The target is the transcriptional regulatory protein DegU from Rhodobacterales, or a portion of it.

Target sequence: MNNSKPEVLRVLIADDHAMILEMFKQFLSALPDFEALTAPDLDAALAQIDSAGPFDLVLVDLDMPGMDGIAGLSKAIDRNGGKPVGILTSNPTPHVVSETLSMGGAGIVLKTESLKNLTNEIRFMAAGGRYVPVELIDRQRVKTRENTGASLSEREMTVLALLAEGKPNREIGTDLGLAEATVKMHVKSICSKLGANNRTQAVIVARDNGIF

Starting minibinder sequence: MSPEDMLDDFAQSLIILRLSKAKDVDVITDFLEAHERVEENIGNFSPPERKLFKNYMKIFEKFVDSL

The two are predicted to dock like this:
């Protein structure tokens, strides 16, 4: 019985969102069966394929510089030595899906997909599969919420009380064991839920509505 | 929910938060809930999982600084 380890999949991901590339690279590099390279635009992706390719899979963002719509997909397919190339996108249209497949693209991956599912999709496409997400219509920027923004969470009530004491975000973070950035997001959420433009207004609205 | 699932949910929520530019309260709420879930369970995470969470938090902090 042969128990050989799977080979390392060499993947190139091209997108002009530096933070998203960094997230993908951090996740994939933590896995033993992936080697991930990134590029910020199509020209850089093509150069990477020339110098370090072909890759077991190339994913190119539909909207990055140099793509000229889906025409850029054809260039990446031609360059990747017969190995699969797919589209990475936030919001594909049915036309883009049809054109990707008719060009011989490996499929379409959603940027909003979980990273765990992303790896399964990459493995599938690298093995010659063609992937299209079944939930094309439901890629809304807003998820359905069970509890709409009318109610503050327990943590938000705690943050609001500290705001009312006049504490700055850094001090609130120290008190609660939270990064200042996390406190800023709580304040942003509180303001939005109370219809306030800033933390001072949020405290006033809370007092006027009898919240404390 | 396993540590792997909590971390995956957190990463997904952070990507969505970035794509919305932190302008959607529902997206912010989802992110904050995912973050709190990890914090409450961080003692159950393996060292590699804690390292990955720390790296994601660095990315998040940089994103917030850019707003």
């Amino acid at each position: 019985m042969n128990n050989s380890k799977p080979e390392v999949l060499r993947v190139l991901i091209a997108d002009d969102h530096a933070m998203i590339l960094e997230m993908f690279k951090q996740f994939l590099s933590a896995l033993p069966d992936f080697e991930a390279l990134t590029a910020p635009d199509l020209d850089a992706a093509l150069a990477q394929i020339d110098s370090a390719g072909p890759f077991d899979l190339v994913l190119v963002d539909l909207d990055m510089p140099g793509m000229d719509g889906i025409a850029g997909l054809s260039k990446a397919i031609d360059r990747n030595g017969g190995k699969p190339v797919g589209i990475l996108t936030s919001n594909p249209t049915p036309h883009v899906v049809s054109e990707t497949l008719s060009m011989g693209g490996a499929g379409i991956v959603l940027k909003t997909e979980s990273l765990k599912n992303l790896t399964n999709e990459i493995r599938f496409m690298a093995a010659g599969g063609r992937y299209v997400p079944v939930e094309l219509i439901d890629r809304q920027r807003v998820k359905t919420r069970e509890n709409t923004g009318a109610s503050l969470s327990e943590r938000e009530m705690t943050v609001l009380a500290l705001l009312a004491e006049g504490k700055p975000n850094r001090e609130i973070g120290t008190d609660l064991g939270l990064a200042e950035a996390t406190v800023k997001m709580h304040v942003k959420s509180i303001c939005s839920k109370l219809g306030a433009n800033n933390r001072t207004q949020a405290v006033i609205v809370a007092r006027d509505n009898g919240i404390f | 929910m396993s540590p792997e699932d909590m971390l995956d949910d957190f990463a997904q929520s952070l990507i969505i938060l970035r794509l919305s530019k932190a302008k959607d309260v529902d997206v912010i709420t989802d992110f904050l809930e995912a973050h709190e879930r990890v914090e409450e369970n961080i003692g159950n995470f393996s060292p590699p999982e804690r390292k990955l969470f720390k790296n994601y938090m660095k990315i998040f902090e940089k994103f917030v600084d850019s707003l």

All structures and binding effects described here are computed predictions, not laboratory measurements.

## Mutant 1

Ile15Met/Leu17Phe vs. the parent sequence (the best design so far, initially the starting one): much weaker predicted binding. In the binder's first helix, Ile15 rests against the target's hydrophobic Ile20, Met23 and Leu115, while Leu17 only grazes target Met185. The mutant cannot be placed reliably on the target, so its contacts are unknown, and it is discarded.

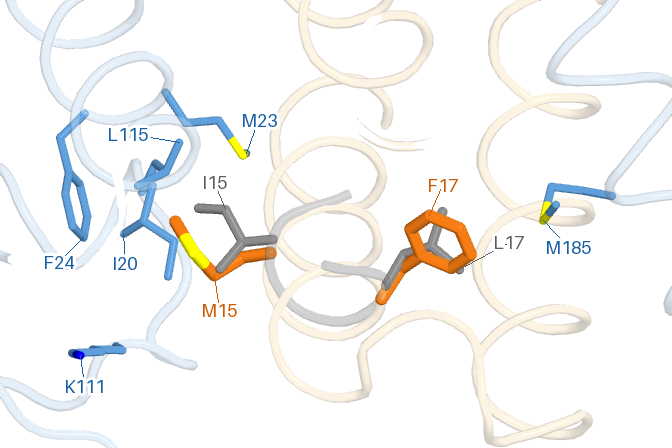
Ile15Met/Leu17Phe near target Ile20, Met23, Leu115 and Met185, with old side chains gray, new ones orange and target residues blue. These views use one predicted model apiece and draw its polar contacts as dashes; the description keeps to bonds found in a majority of the models.

## Mutant 2

Carrying Phe60Tyr/Ser66Gln, the binder is predicted to bind more strongly than the parent sequence. In the third helix, Phe60 lies against target Ala181, Thr182 and Met185. Tyrosine, which adds a hydroxyl to the ring, leaves Met185 but stays against Ala181 and Thr182 and hydrogen bonds to their backbone. The backbones of binder Ala22 and Val64 also gain hydrogen bonds to target Lys188 and Lys184, respectively.

Position 66 has no lasting contact before or after, so Tyr60 is the likelier contributor, though it is not tested alone. Both replacements enter the parent sequence.

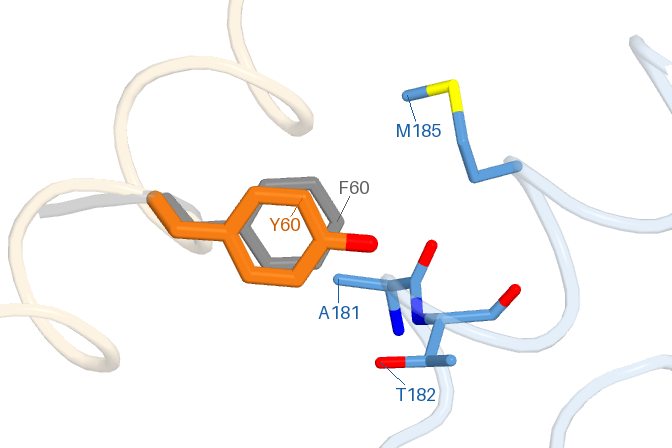
Phe60Tyr beside target Ala181, Thr182 and Met185.

## Mutant 3

After Ile15Met/Leu67Lys, modelled binding deteriorates sharply. The parent's Ile15 now also touches target Phe24, and its terminal Leu67 brushes target Met185. No dependable complex emerges. Methionine at position 15 is shared with the first mutant, which casts suspicion on it without isolating it.

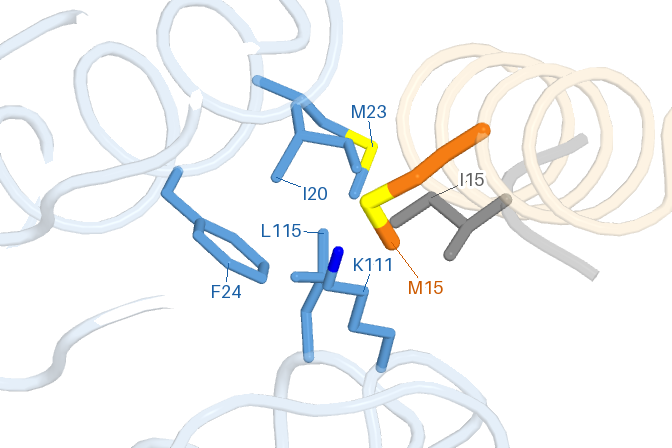
Ile15Met among target Ile20, Met23, Phe24 and Leu115.

## Mutant 4

On this prediction, Leu19Pro/Leu52Tyr would make binding far weaker. Binder Leu19 meets target Ile20 and Lys111, and Leu52, in the third helix, meets target Gln26 and Phe27. The mutant's placement is uncertain. Proline lacks a backbone amide hydrogen and may distort the first helix, although the tyrosine could also contribute.

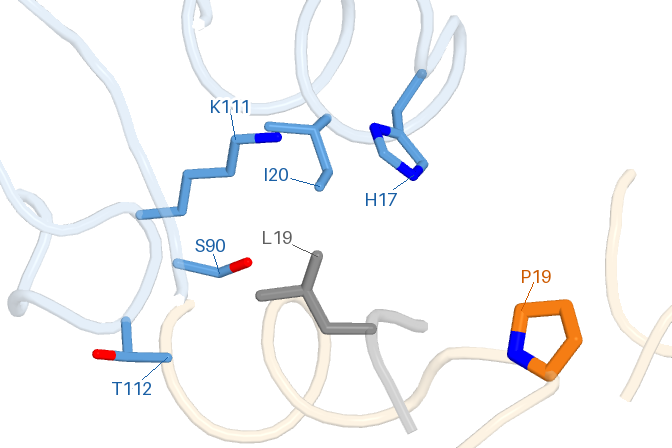
Leu19Pro, overlaid on the parent's pose, near target Ile20, Ser90 and Lys111.

## Mutant 5

Asp8Leu/Ile16Val vs. the parent sequence: much weaker computed binding. Asp8, in the first helix, hydrogen bonds to target Ser114 and the backbone of Leu115 and Lys116. Leucine touches target Phe27, Leu115 and Lys116, but its side chain cannot form those bonds. Since Val16 preserves the contact with target Thr112, the lost polar network is the more plausible cause.

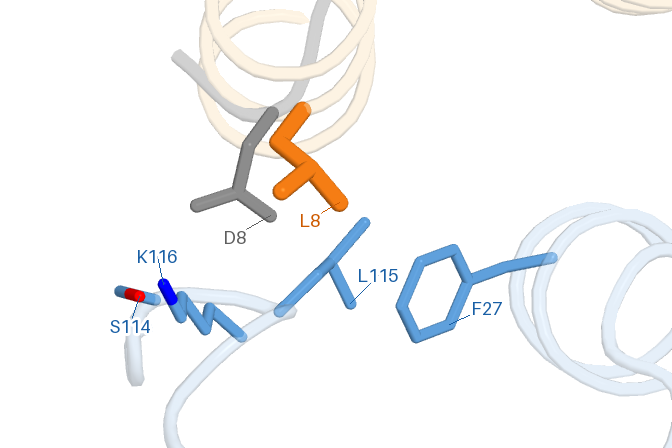
Asp8Leu with target Phe27, Ser114, Leu115 and Lys116.

## Mutant 6

With Asp26Glu, the binder forms a predicted interaction that roughly matches that of the parent sequence, which is retained. The longer acid in the second helix loses contact with target Arg145, and binder Tyr60 loses its hydrogen bond to target Thr182. Neither contact appears essential.

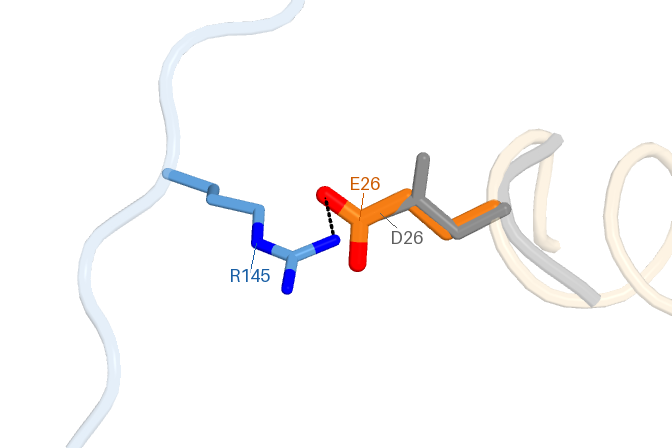
Asp26Glu and target Arg145.

## Mutant 7

Predicted binding falls steeply after Ala11Leu. Both side chains at this first-helix position contact target Leu115, so the contacts do not explain the loss. Leucine may be hard to accommodate where the helix approaches the target closely.

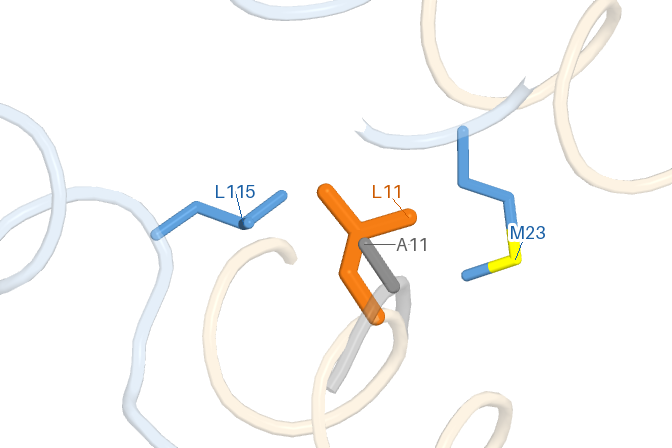
Ala11Leu beside target Met23 and Leu115.

## Mutant 8

As modelled, Ala11Lys would make binding far weaker. A methyl group against target Leu115 becomes a long, charged chain, and no reliable binding arrangement results. Placing a charge against this nonpolar surface is probably costly.

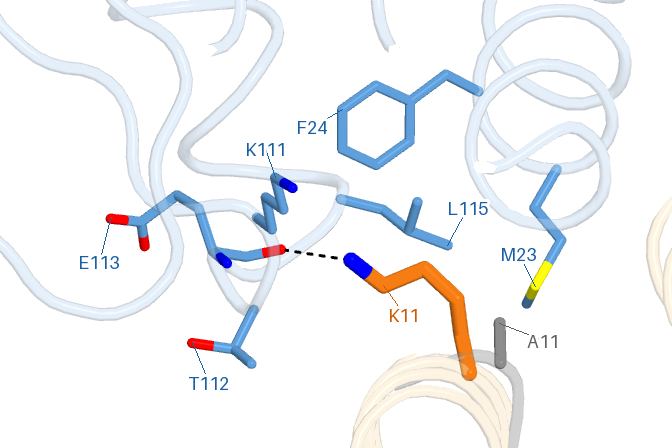
Ala11Lys near target Met23, Phe24, Glu113 and Leu115.

## Mutant 9

Glu4Asp/Tyr56Val vs. the parent sequence: weaker predicted binding. Binder Glu4 hardly reaches target Lys116, whereas Asp4 forms a salt bridge with it. Val56, in the third helix, still touches target Met23, but binder Ile15 loses target Leu115 and binder Ala22 loses target Met185. The new charge pair may not compensate for looser packing.

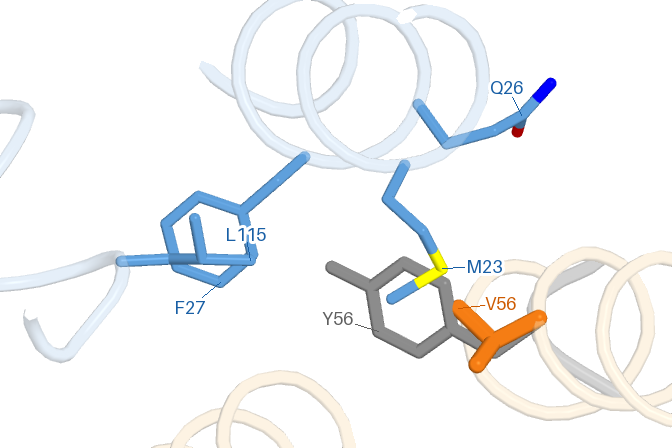
Tyr56Val with target Met23, Gln26, Phe27 and Leu115.

## Mutant 10

Carrying Ile15Lys/Phe63Val, the binder is expected to hold the target much more weakly than the parent sequence does. Its bound position is unresolved. Lysine would bring charge into the hydrophobic patch that Ile15 occupies, while valine removes the third-helix ring lying against target Met19. Either could be harmful.

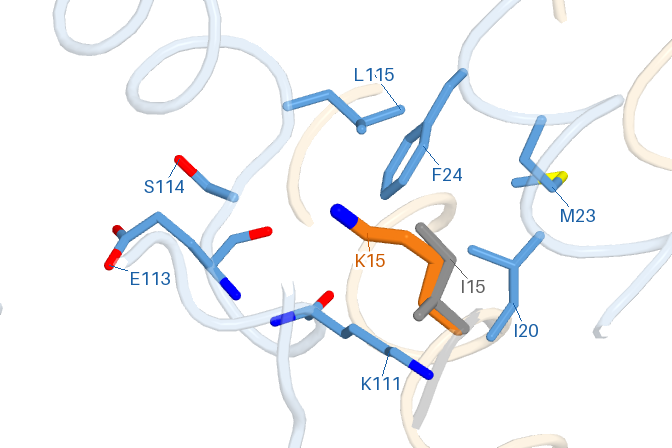
Ile15Lys, overlaid on the parent's pose, among target Ile20, Met23, Phe24 and Leu115.

## Mutant 11

After Ala11Ile, computed binding deteriorates greatly, leaving no trustworthy complex to inspect. Isoleucine branches near the backbone and suits helices less well than alanine. As with leucine, extra hydrophobic bulk facing target Leu115 seems to fit poorly.

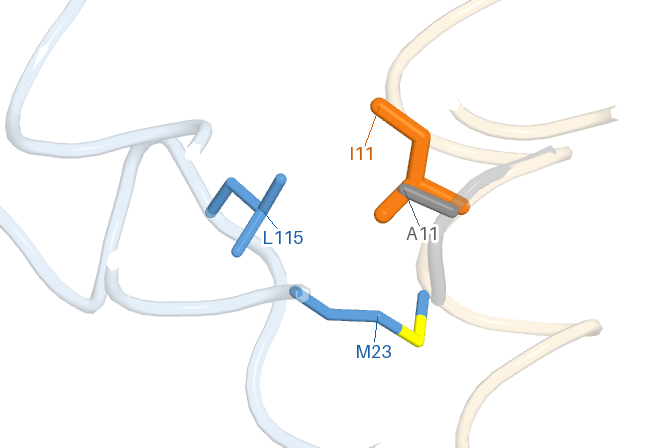
Ala11Ile beside target Met23 and Leu115.

## Mutant 12

On this prediction, Ile15Leu would weaken binding greatly. Leucine retains target Ile20, Met23, Phe24 and Leu115 as neighbors, and binder Tyr56 even gains contact with Leu115, so the contacts offer no explanation. Because leucine and isoleucine are isomers, side-chain shape probably matters here as well as hydrophobicity.

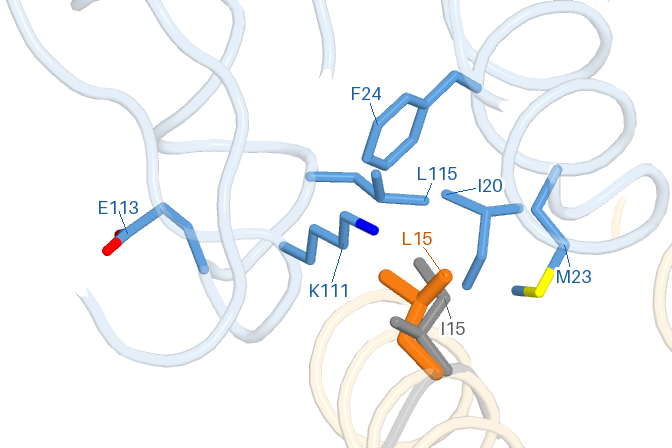
Ile15Leu among target Ile20, Met23, Phe24 and Leu115.

## Mutant 13

Ala11Ser/Ile15Met vs. the parent sequence: far weaker modelled binding. The two original residues sit one helical turn apart and share target Leu115. Like both earlier Met15 mutants, this one has no convincing placement, and serine's own effect cannot be separated.

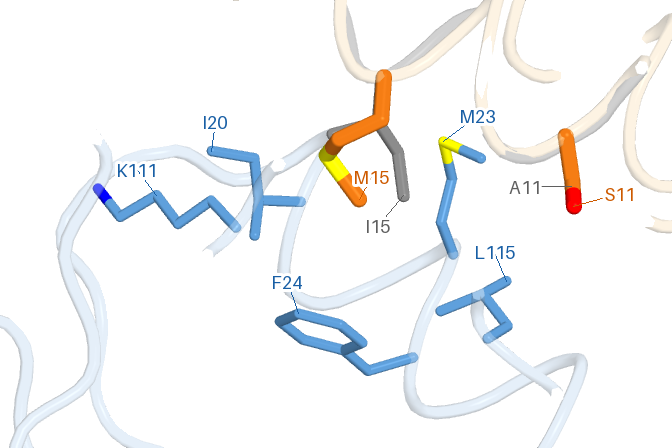
Ala11Ser/Ile15Met near target Ile20, Met23, Phe24 and Leu115.

## Mutant 14

With Val64Trp, the binder forms a stronger predicted interaction than the parent sequence. Late in the third helix, Val64 contacts target Ala181, Lys184 and Met185. Tryptophan keeps the first two, without the backbone hydrogen bond to Lys184. Its broad ring may cover the alanine and the lysine's hydrocarbon stem more fully.

Elsewhere, binder Phe31 reaches target Met185, binder Tyr56 reaches target Gln26, and binder Glu33 forms a salt bridge with target Arg145, while binder His35, Leu52 and Ile59 lose contacts. The benefit may therefore be partly indirect. Trp64 joins the parent sequence.

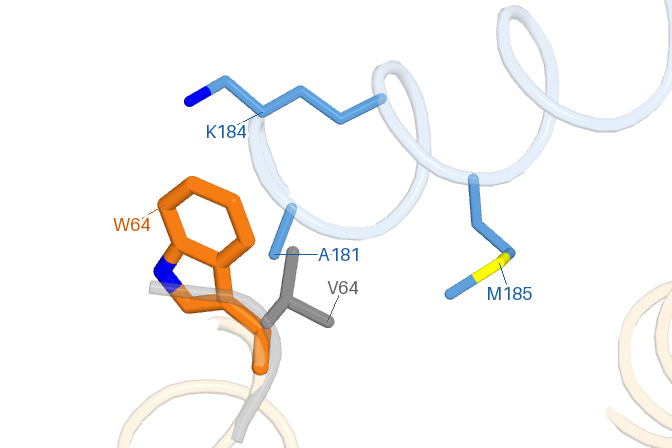
Val64Trp beside target Ala181, Lys184 and Met185.

## Mutant 15

Expected binding drops sharply after Leu14Phe/Leu52Phe. Leu14, in the first helix, sits against target Met19 and Met23, and binder Leu52 against target Gln26. The larger rings may crowd this target helix, but without a reliable structure that remains conjecture.

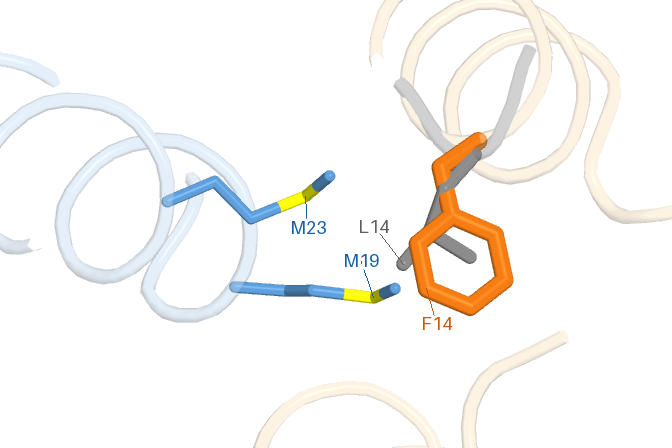
Leu14Phe in the double mutant, with target Met19 and Met23.

## Mutant 16

By this calculation, Leu14Phe alone would make binding weaker. The ring touches the same target methionines, suggesting a poorer fit rather than lost contact. The decline is milder than in the preceding mutant, implying that Leu52Phe adds to the damage there.

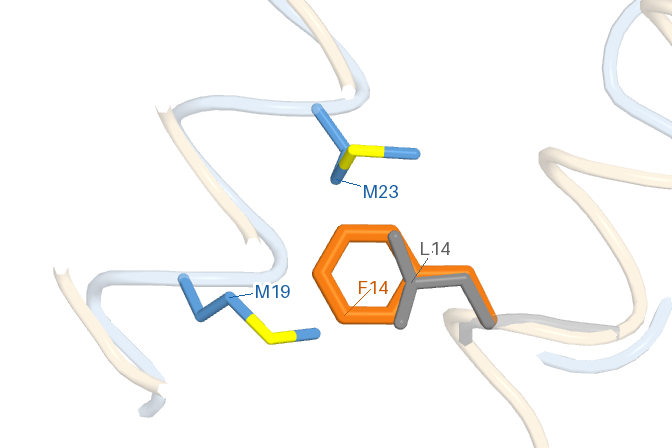
Leu14Phe alone, with target Met19 and Met23.

## Mutant 17

Glu36Asp vs. the parent sequence: about equivalent in predicted binding. Either acid in the second helix only skims target Arg155, which may be why shortening it matters little. Glu36 stays.

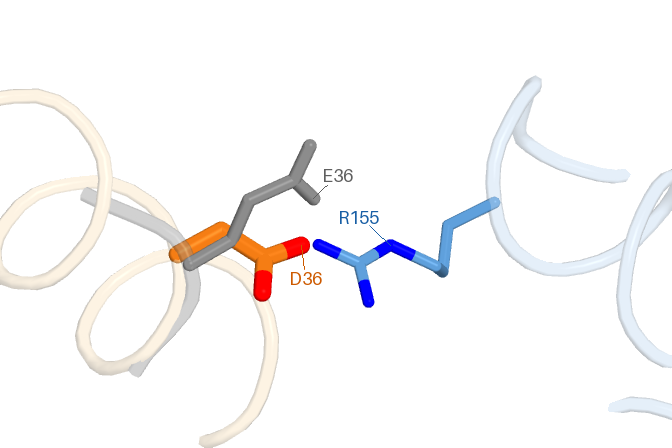
Glu36Asp and target Arg155.

## Mutant 18

Carrying Ala11Trp/Val25Pro, the binder is predicted to bind more weakly than the parent sequence. Trp11 keeps target Leu115, adds Met23 and Phe24, and hydrogen bonds to the backbone of target Lys111 and Glu113. However, binder Asp8 loses its hydrogen bonds to target Ser114 and Lys116, and binder Asp5 its salt bridge to Lys116. In the second helix, Pro25 keeps target Ser192 but loses Lys193.

These losses may outweigh the gains. Still, the decline is smaller than with Leu11, Ile11 or Lys11, so size alone cannot explain the preference at position 11.

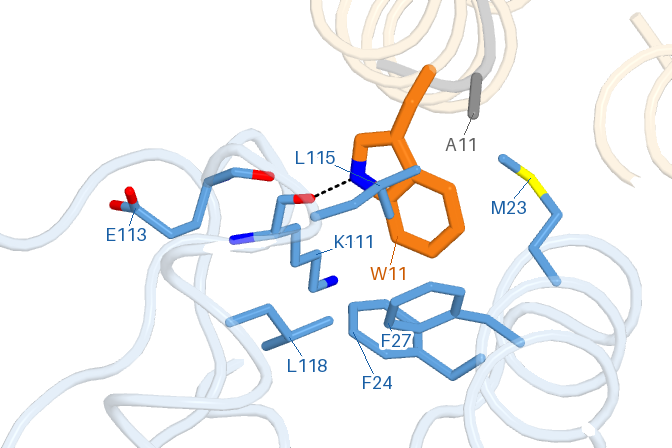
Ala11Trp among target Met23, Phe24, Lys111, Glu113 and Leu115.

## What the predictions favor

The best design is mutant 14, which carries Phe60Tyr/Val64Trp/Ser66Gln and is predicted to bind far better than the starting design.

Final sequence: MSPEDMLDDFAQSLIILRLSKAKDVDVITDFLEAHERVEENIGNFSPPERKLFKNYMKIYEKFWDQL

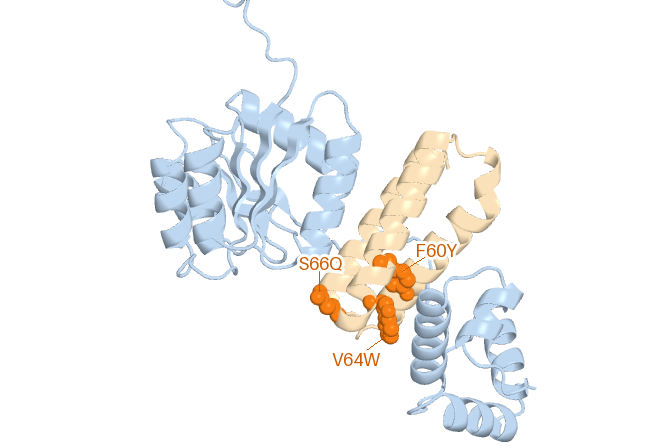
The final complex, with the target pale blue, the binder pale orange and the Phe60Tyr/Val64Trp/Ser66Gln side chains as orange spheres.

The predictions favor preserving the first helix. Ala11, Leu14, Ile15 and Leu19 cover the target's hydrophobic surface of Met19, Ile20, Met23, Phe24 and Leu115, and single replacements support alanine at 11, leucine at 14 and isoleucine at 15. Beside them, the acidic Asp5 and Asp8 appear to anchor the binder to the target's Ser114 to Lys116 segment.

The predicted gains come from the third helix, where aromatic side chains face the region around target Ala181: tryptophan at 64 and, probably, a hydrogen-bonding tyrosine at 60. In the second helix, Ile28 and Leu32 supply untested nonpolar contacts with target Met185, while positions 26 and 36 tolerate either acid.

The predictions discourage charge or reshaped side chains on the first helix's hydrophobic face, even a change as mild as isoleucine to leucine. Paired replacements also argue, less directly, against proline at 19 and against trading Asp8's hydrogen bonds for additional hydrophobic contact.